# Binding a tryptophan- and proline-bearing surface of VPS25

The binder covered a surface near the amino terminus of metazoan vacuolar protein-sorting-associated protein 25 (VPS25), where aromatic rings and prolines lay beside a polar loop and helix.

Target sequence: MSFEWPWQYNFPPFFTLQPNVDTRQKQLAAWCSLVLSYCRHRKLYTLDVLEAQESPVFNNKKIERKLSVEAIQVVFEELRKKGNLEWLDKNKSRCLIMWRRPEEWGKLIYQWVSKNGMVNSVFTLYELANGDDTEKEEFHGLEDWMLLRSLQALQTDGKAEIITMDDGKGVKFF

Starting minibinder, 65 residues: MTEEEIEEFIELVEEFLESNDEESLEMAMEMYYYELDDYYELISRVKNPKLKEIMLIVYEELENQ

Structure prediction before any mutation:
């Protein structure tokens, strides 16, 4: 499925932080929405700011406009305030992107387990994220850190127990 | 702005108006207000009365801040 760009993406002033506070708030909201939908479309869970600047989301080559590194950091800080981003370093150069929160991922995983009658079964994390049985599921391909946070949310709700195995982790659903 | 740039701007915005709502057009004009040196002068060049009205609303809102 092709990605649908919002109308703002084709307007050159969108790529310069606006000086008026009210206008900038609307601009940042649109950027946050765009970043989250782009990352969902591309299945991106981590970003490096300099690499992201050269990607299509921040670099519209058709109109020759690119969001500055400083502006990207402003957008990402707004995403952090909303709970959709976590900085990995003090210089704000790398981050985790949570276009879907761990609790929501946990619900999708539990629904799949319940639908297939696999409550009380034990899974490895690999079987959930990369196993043949989950190949069609949206959570297939989740990075380990997001999968673990999602399972921890289920454990807090009493719906799963994370189990330490030889060189890895497993999970049992209830 | 050159005469060609003015014509391209007006064409772009009038095309946008045909396919988008007025709220989106207001946001677009707010962004252009700070980008264009001659925003108020450009209002006089606009023939479409709806677009002219929206540009004037945006101009007055931002000039009073």
């Amino acid at each position: 499925m092709s990605f649908e760009w919002p109308w703002q993406y084709n307007f050159p002033p969108f790529f310069t932080l606006q000086p008026n506070v009210d206008t900038r708030q609307k601009q940042l909201a649109a950027w946050c929405s765009l970043v989250l939908s782009y990352c969902r479309h591309r299945k991106l869970y981590t970003l490096d700011v300099l690499e992201a600047q050269e990607s299509p989301v921040f670099n519209n080559k058709k109109i020759e406009r690119k969001l500055s590194v400083e502006a990207i950091q402003v957008v990402f800080e707004e995403l952090r305030k909303k709970g959709n981003l976590e900085w990995l370093d003090k210089n704000k150069s790398r981050c985790l992107i949570m276009w879907r929160r761990p609790e929501e991922w946990g619900k999708l995983i539990y629904q799949w387990v319940s639908k297939n009658g696999m409550v009380n079964s034990v899974f490895t994390l690999y079987e959930l994220a990369n196993g043949d049985d989950t190949e069609k599921e949206e959570f297939h391909g989740l990075e380990d850190w997001m999968l673990l946070r999602s399972l921890q949310a289920l454990q807090t709700d009493g719906k799963a127990e994370i189990i330490t195995m030889d060189d890895g982790k497993g999970v049992k659903f209830f | 702005m050159t005469e060609e740039e003015i014509e391209e701007f007006i064409e772009l915005v009038e095309e946008f108006l045909e396919s988008n709502d007025e709220e989106s057009l207001e946001m677009a004009m707010e962004m252009y207000y700070y980008e264009l040196d001659d925003y108020y002068e450009l209002i006089s060049r606009v023939k479409n009365p709806k677009l002219k009205e929206i540009m004037l609303i945006v101009y007055e809102e931002l000039e009073n801040q």

The binder's second helix ran across target Trp7, Phe11, Pro13 and Phe14 and reached Gln18, Pro19, Asn20 and Lys26. Each mutant was compared with the reference, the best design up to that point, and all changes were in the binder. Structures and binding effects here were computed, and none is an experimental finding.

## p.Met31Val and p.Tyr34Gln

This pair was predicted to weaken binding. Binder Met31 had nestled among target Trp7, Pro13, Phe14 and Gln18, while Tyr34 lay against Pro19 and hydrogen-bonded to Asn20. The mutant could not be placed reliably; either smaller side chain may have fallen short.

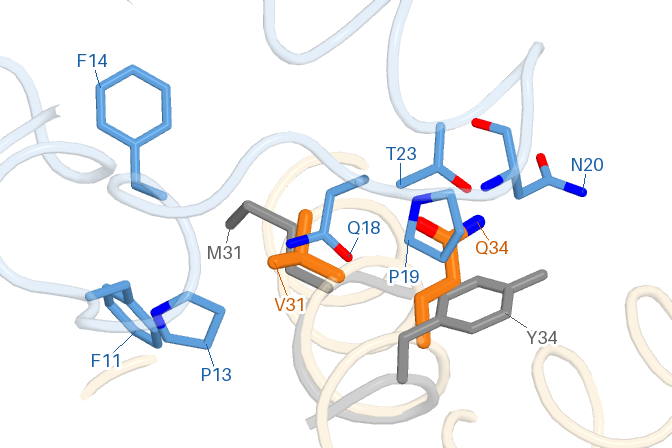
Changes p.Met31Val and p.Tyr34Gln overlaid on the earlier pose near target Pro13, Phe14 and Asn20, with old side chains gray, new ones orange and target residues blue. The close-ups each come from a single predicted structure, whose polar contacts are dashed; the text follows the consensus of the predictions, so the two can differ.

## p.Ala28Leu and p.Tyr32Phe

Computed binding went down with these changes, and the pose became uncertain. Binder Ala28 had sat against target Trp7 and Phe11, where leucine might have been too bulky. Tyr32, which had touched Phe11 and Pro13, lost its hydroxyl at the same time.

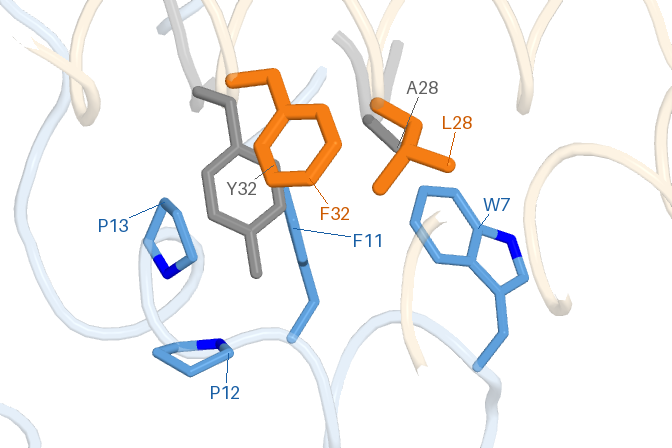
Changes p.Ala28Leu and p.Tyr32Phe beside target Trp7, Phe11 and Pro13.

## p.Tyr34Lys, p.Glu35Ala and p.Leu62Glu

The triple mutant came out behind in the prediction, without a dependable pose. It removed the binder's ring at target Pro19 and Asn20, trimmed the side chain on Pro13, and introduced a charge where Leu62 had grazed Asn20 and Thr23. Their effects could not be separated.

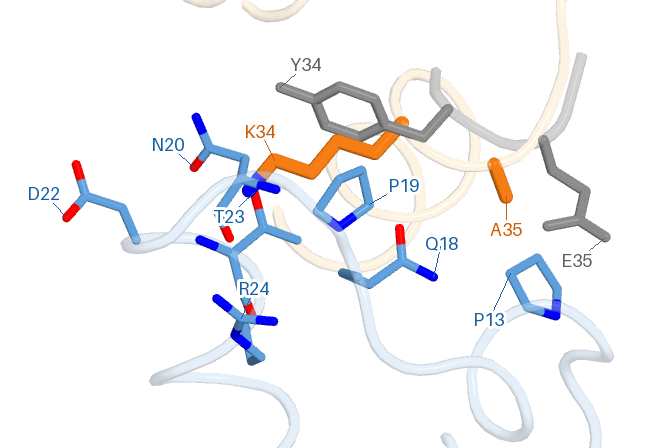
Changes p.Tyr34Lys and p.Glu35Ala overlaid on the earlier pose near target Pro13, Pro19 and Asn20.

## p.Ser24Asn and p.Met31Ile

Together these gave a predicted loss and no trustworthy placement. Both original binder residues had touched target Trp7. Asparagine may have crowded that ring, or branched isoleucine may have fitted less well than flexible methionine.

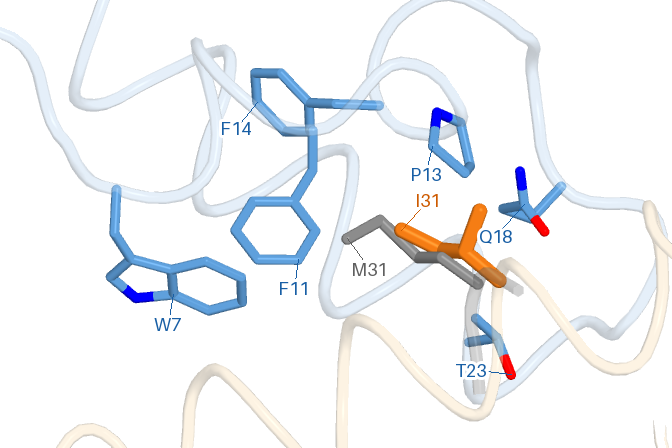
Change p.Met31Ile overlaid on the earlier pose near target Trp7, Pro13 and Phe14.

## p.Glu30Leu, p.Leu62Ile and p.Gln65Asn

By the model, this mutant was less likely to bind, and its position was unresolved. Leucine could not reproduce binder Glu30's salt bridge to target Lys26, a plausible cost. However, Gln65, which had hydrogen-bonded to target Asn20, was also shortened, and Leu62 reshaped.

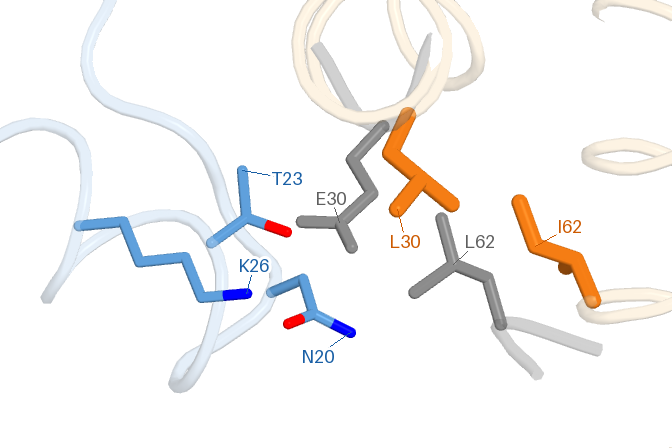
Changes p.Glu30Leu and p.Leu62Ile near target Asn20, Thr23 and Lys26.

## p.Phe16Leu, p.Tyr34Glu and p.Glu35Asp

Predicted binding stayed about level with this combination. Binder Leu16 kept target Trp7 but released Phe11, which binder Phe9 and Leu12 now met. Glu34 retained Pro19 without the hydrogen bond to Asn20, and Asp35 only brushed Pro13. Gains and losses may have cancelled.

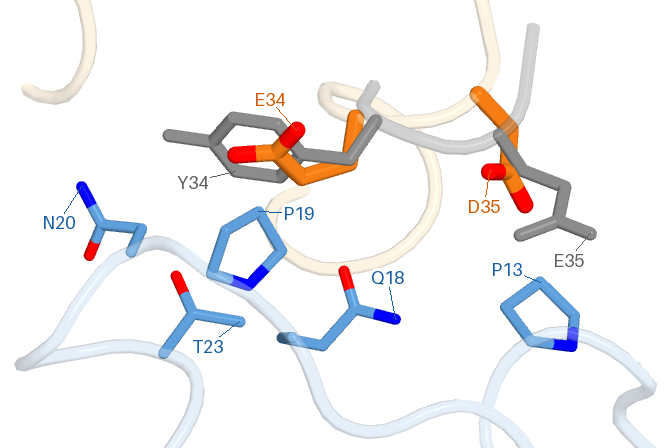
Changes p.Tyr34Glu and p.Glu35Asp beside target Pro13, Pro19 and Asn20.

## p.Glu18Lys

This charge reversal left computed binding essentially unchanged. Neither side chain, on the binder's first helix, made lasting contact with the target, which probably explained the tolerance.

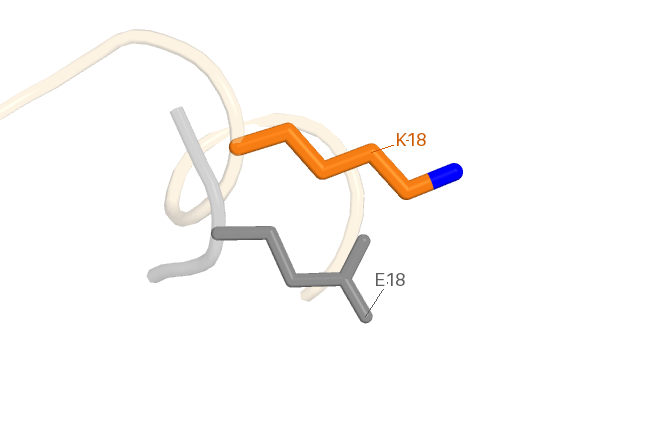
Change p.Glu18Lys, with no target residue near enough to draw.

## p.Tyr32Trp and p.Gln65Glu

The pair came out roughly even in the prediction. Binder Trp32 gave up tyrosine's packing on target Pro13 and only skimmed Phe11, while Glu65 preserved the hydrogen bond to Asn20. New contacts from binder Met1 and Phe9 perhaps compensated.

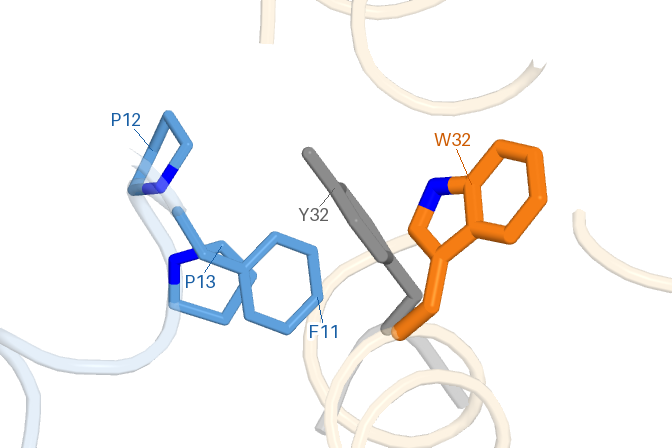
Change p.Tyr32Trp near target Phe11, Pro12 and Pro13.

## p.Tyr34His

On its own, this change was predicted to weaken binding, and no reliable pose emerged. The smaller, more polar ring presumably replaced tyrosine poorly against target Pro19 and Asn20. The starting design remained the reference.

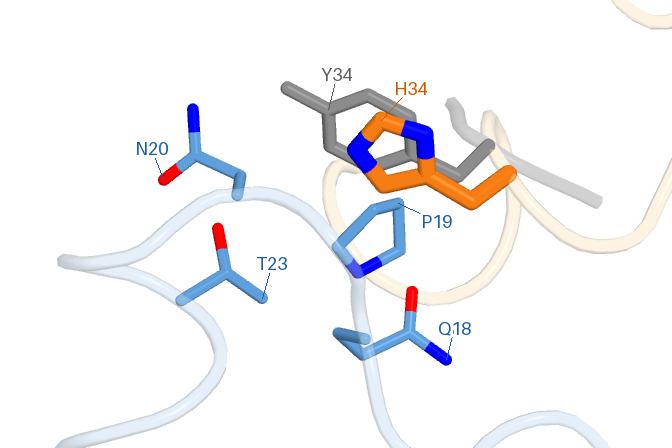
Change p.Tyr34His beside target Pro19 and Asn20.

## p.Phe16Leu

Alone, this change brought a predicted gain and became the reference. Phenylalanine had touched target Trp7 and Phe11; leucine touched only Trp7. The smaller side chain apparently let its neighbours resettle: binder Leu12 gained Trp7, Phe9 and Met31 gained Phe11, and Tyr32 loosened its hold. In hindsight, p.Tyr34Glu and p.Glu35Asp together had probably masked this benefit.

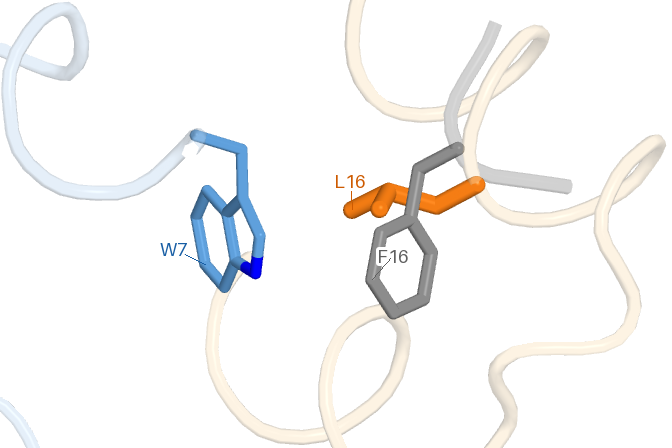
Change p.Phe16Leu beside target Trp7, with the old binder overlaid on the new pose.

## p.Met27Lys

Computed binding fell steeply with this change, leaving no credible pose. In the reference, binder Met27 lay among target Trp7, Gln8, Phe14, Lys26 and Gln27. Lysine probably forced a positive charge against aromatic rings and close to the like charge of Lys26.

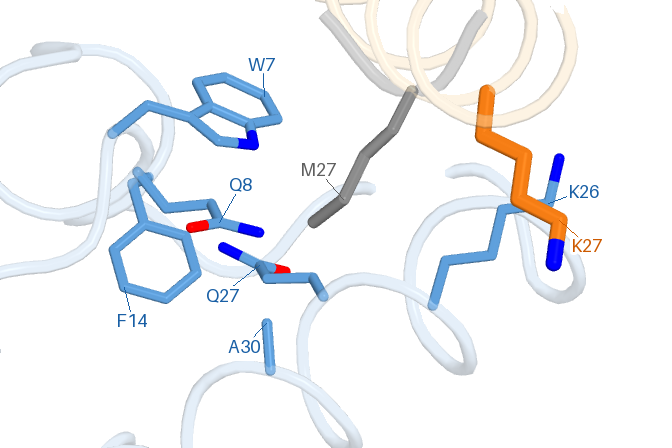
Change p.Met27Lys overlaid on the earlier pose near target Trp7, Phe14 and Lys26.

## p.Leu12Phe, p.Met31His and p.Tyr34Asn

This mutant was far less likely to bind, by the model, and could not be positioned with confidence. Binder Leu12 had covered target Trp7 and Phe11, Met31 the patch around Pro13 and Phe14, and Tyr34 the loop at Pro19. Added bulk, added polarity or the missing tyrosine could each have contributed.

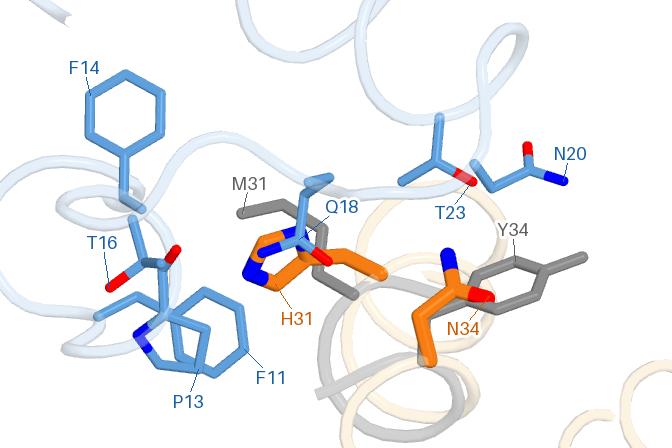
Changes p.Met31His and p.Tyr34Asn overlaid on the earlier pose near target Pro13, Phe14 and Asn20.

## p.Glu15Arg and p.Met27Phe

These changes were predicted to strengthen binding greatly, and both were carried forward. Binder Phe27 kept methionine's contacts with target Trp7, Gln8, Lys26 and Gln27 and exchanged Phe14 for Thr23, while Met31 regained Trp7. A broad nonpolar ring plausibly filled this site better. Position 15 had no persistent target contact before or after, but neither change was tested alone.

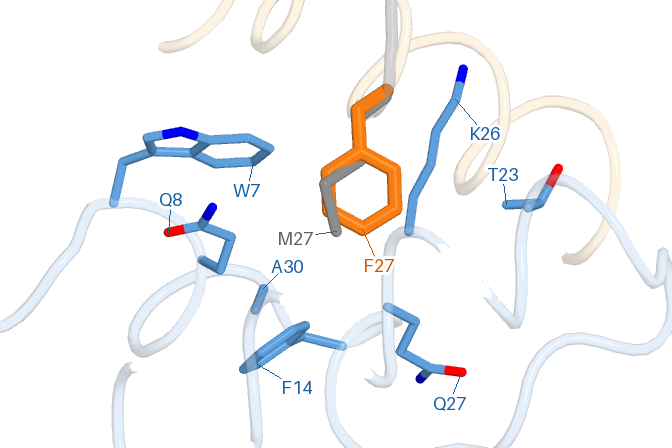
Change p.Met27Phe among target Trp7, Gln8, Thr23, Lys26 and Gln27.

## p.Ser24Gly

This change produced a large predicted loss. Binder Ser24 had both packed against and hydrogen-bonded to target Trp7, which glycine scarcely reached. Binder Tyr34 also lost its hydrogen bond to Asn20 and its contact with Thr23. The missing hydroxyl probably mattered, and glycine may have loosened the helix.

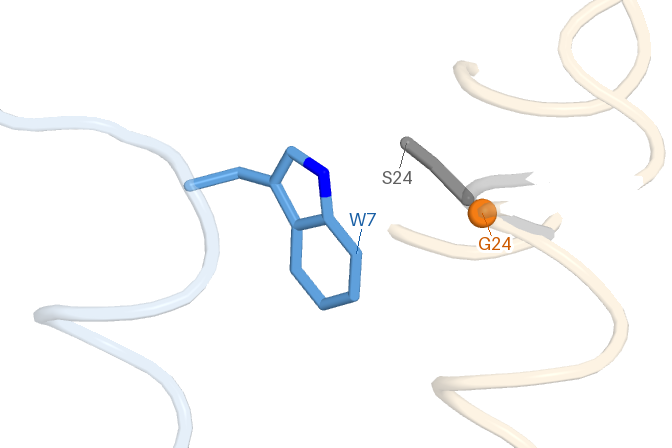
Change p.Ser24Gly beside target Trp7.

## p.Leu12Asn and p.Glu35Asp

The double mutant fell behind in the prediction. Binder Asn12 kept target Phe11 but lost Trp7, and Asp35 stayed on Pro13 without glutamate's hydrogen bond to Gln18. Poorer nonpolar cover, shorter reach or both could have been responsible.

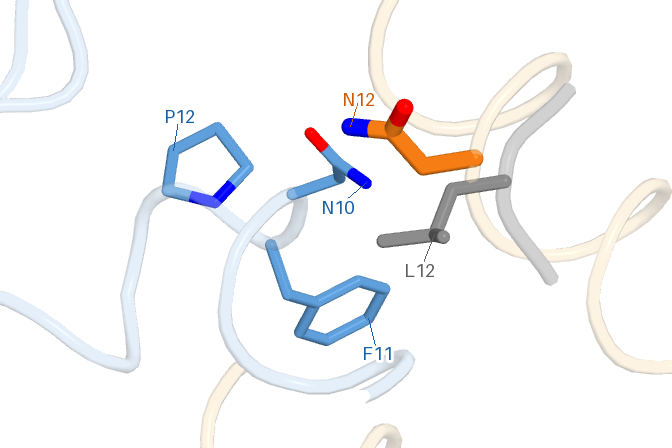
Change p.Leu12Asn near target Asn10, Phe11 and Pro12, with the old binder overlaid on the new pose.

## p.Glu30Ser and p.Tyr32Trp

Computed binding declined with this pair. Binder Ser30 preserved a hydrogen bond to target Thr23 but lost the salt bridge to Lys26. Trp32 packed more fully on Phe11 and Pro13 than tyrosine had, so the lost charge pair seemed the likelier cause.

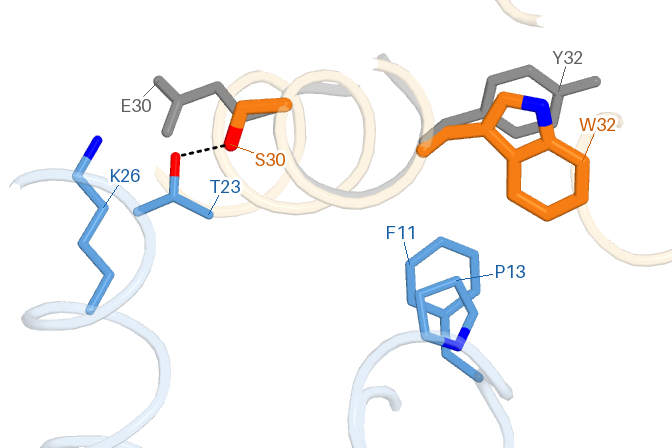
Changes p.Glu30Ser and p.Tyr32Trp near target Phe11, Pro13, Thr23 and Lys26.

## p.Tyr39Trp, p.Ile54Val and p.Leu62Phe

This trio came out ahead in the prediction and was kept. Binder positions 39 and 54 stayed clear of the target, whereas Phe62 reached Asn20, with which leucine had no steady contact. Binder Ala28 gained Phe11 and Tyr32 gained Pro13, but Tyr34 let go of Asn20 and Phe27 of Gln8. These mixed shifts singled out no one change.

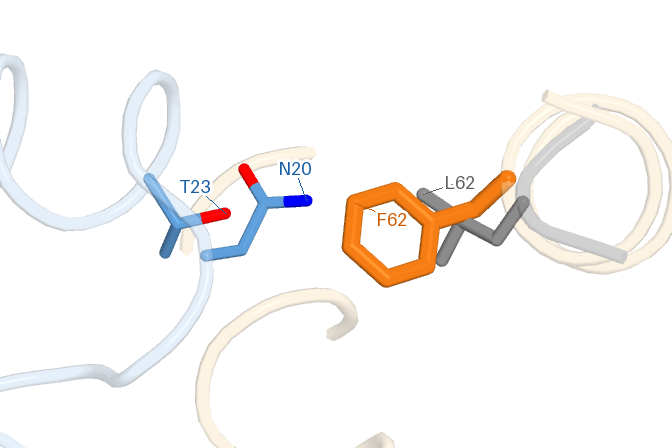
Change p.Leu62Phe beside target Asn20 and Thr23.

## The resulting design

That mutant was the best overall, with a confidently modelled interface and predicted binding far above the start. It carried p.Glu15Arg, p.Phe16Leu, p.Met27Phe, p.Tyr39Trp, p.Ile54Val and p.Leu62Phe.

Final sequence: MTEEEIEEFIELVERLLESNDEESLEFAMEMYYYELDDWYELISRVKNPKLKEVMLIVYEEFENQ

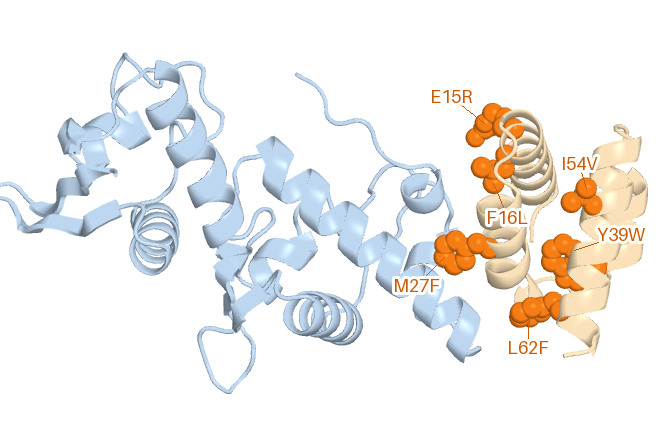
The final complex, with the target pale blue, the binder pale orange and side chains differing from the start as orange spheres.

## What this target wants from a binder

The predictions favored close nonpolar cover of target Trp7, Phe11, Pro13 and Phe14. The binder supplied it through Phe9, leucines at 12 and 16, a small Ala28, a flexible Met31 and aromatic rings at 27 and 32. Polar partners completed the interface: Ser24 for target Trp7, and Glu30 for Thr23 and Lys26. At the edge, Tyr34 lay on target Pro19 and Phe62 on Asn20, although the tyrosine's hydrogen bond proved dispensable in the final model.

The clearest changes to avoid, each isolated as a predicted loss, were lysine at 27, glycine at 24 and histidine at 34. Replacing Leu12, Ala28, Glu30 or Met31 was also disfavored, though only ever in combination with other changes.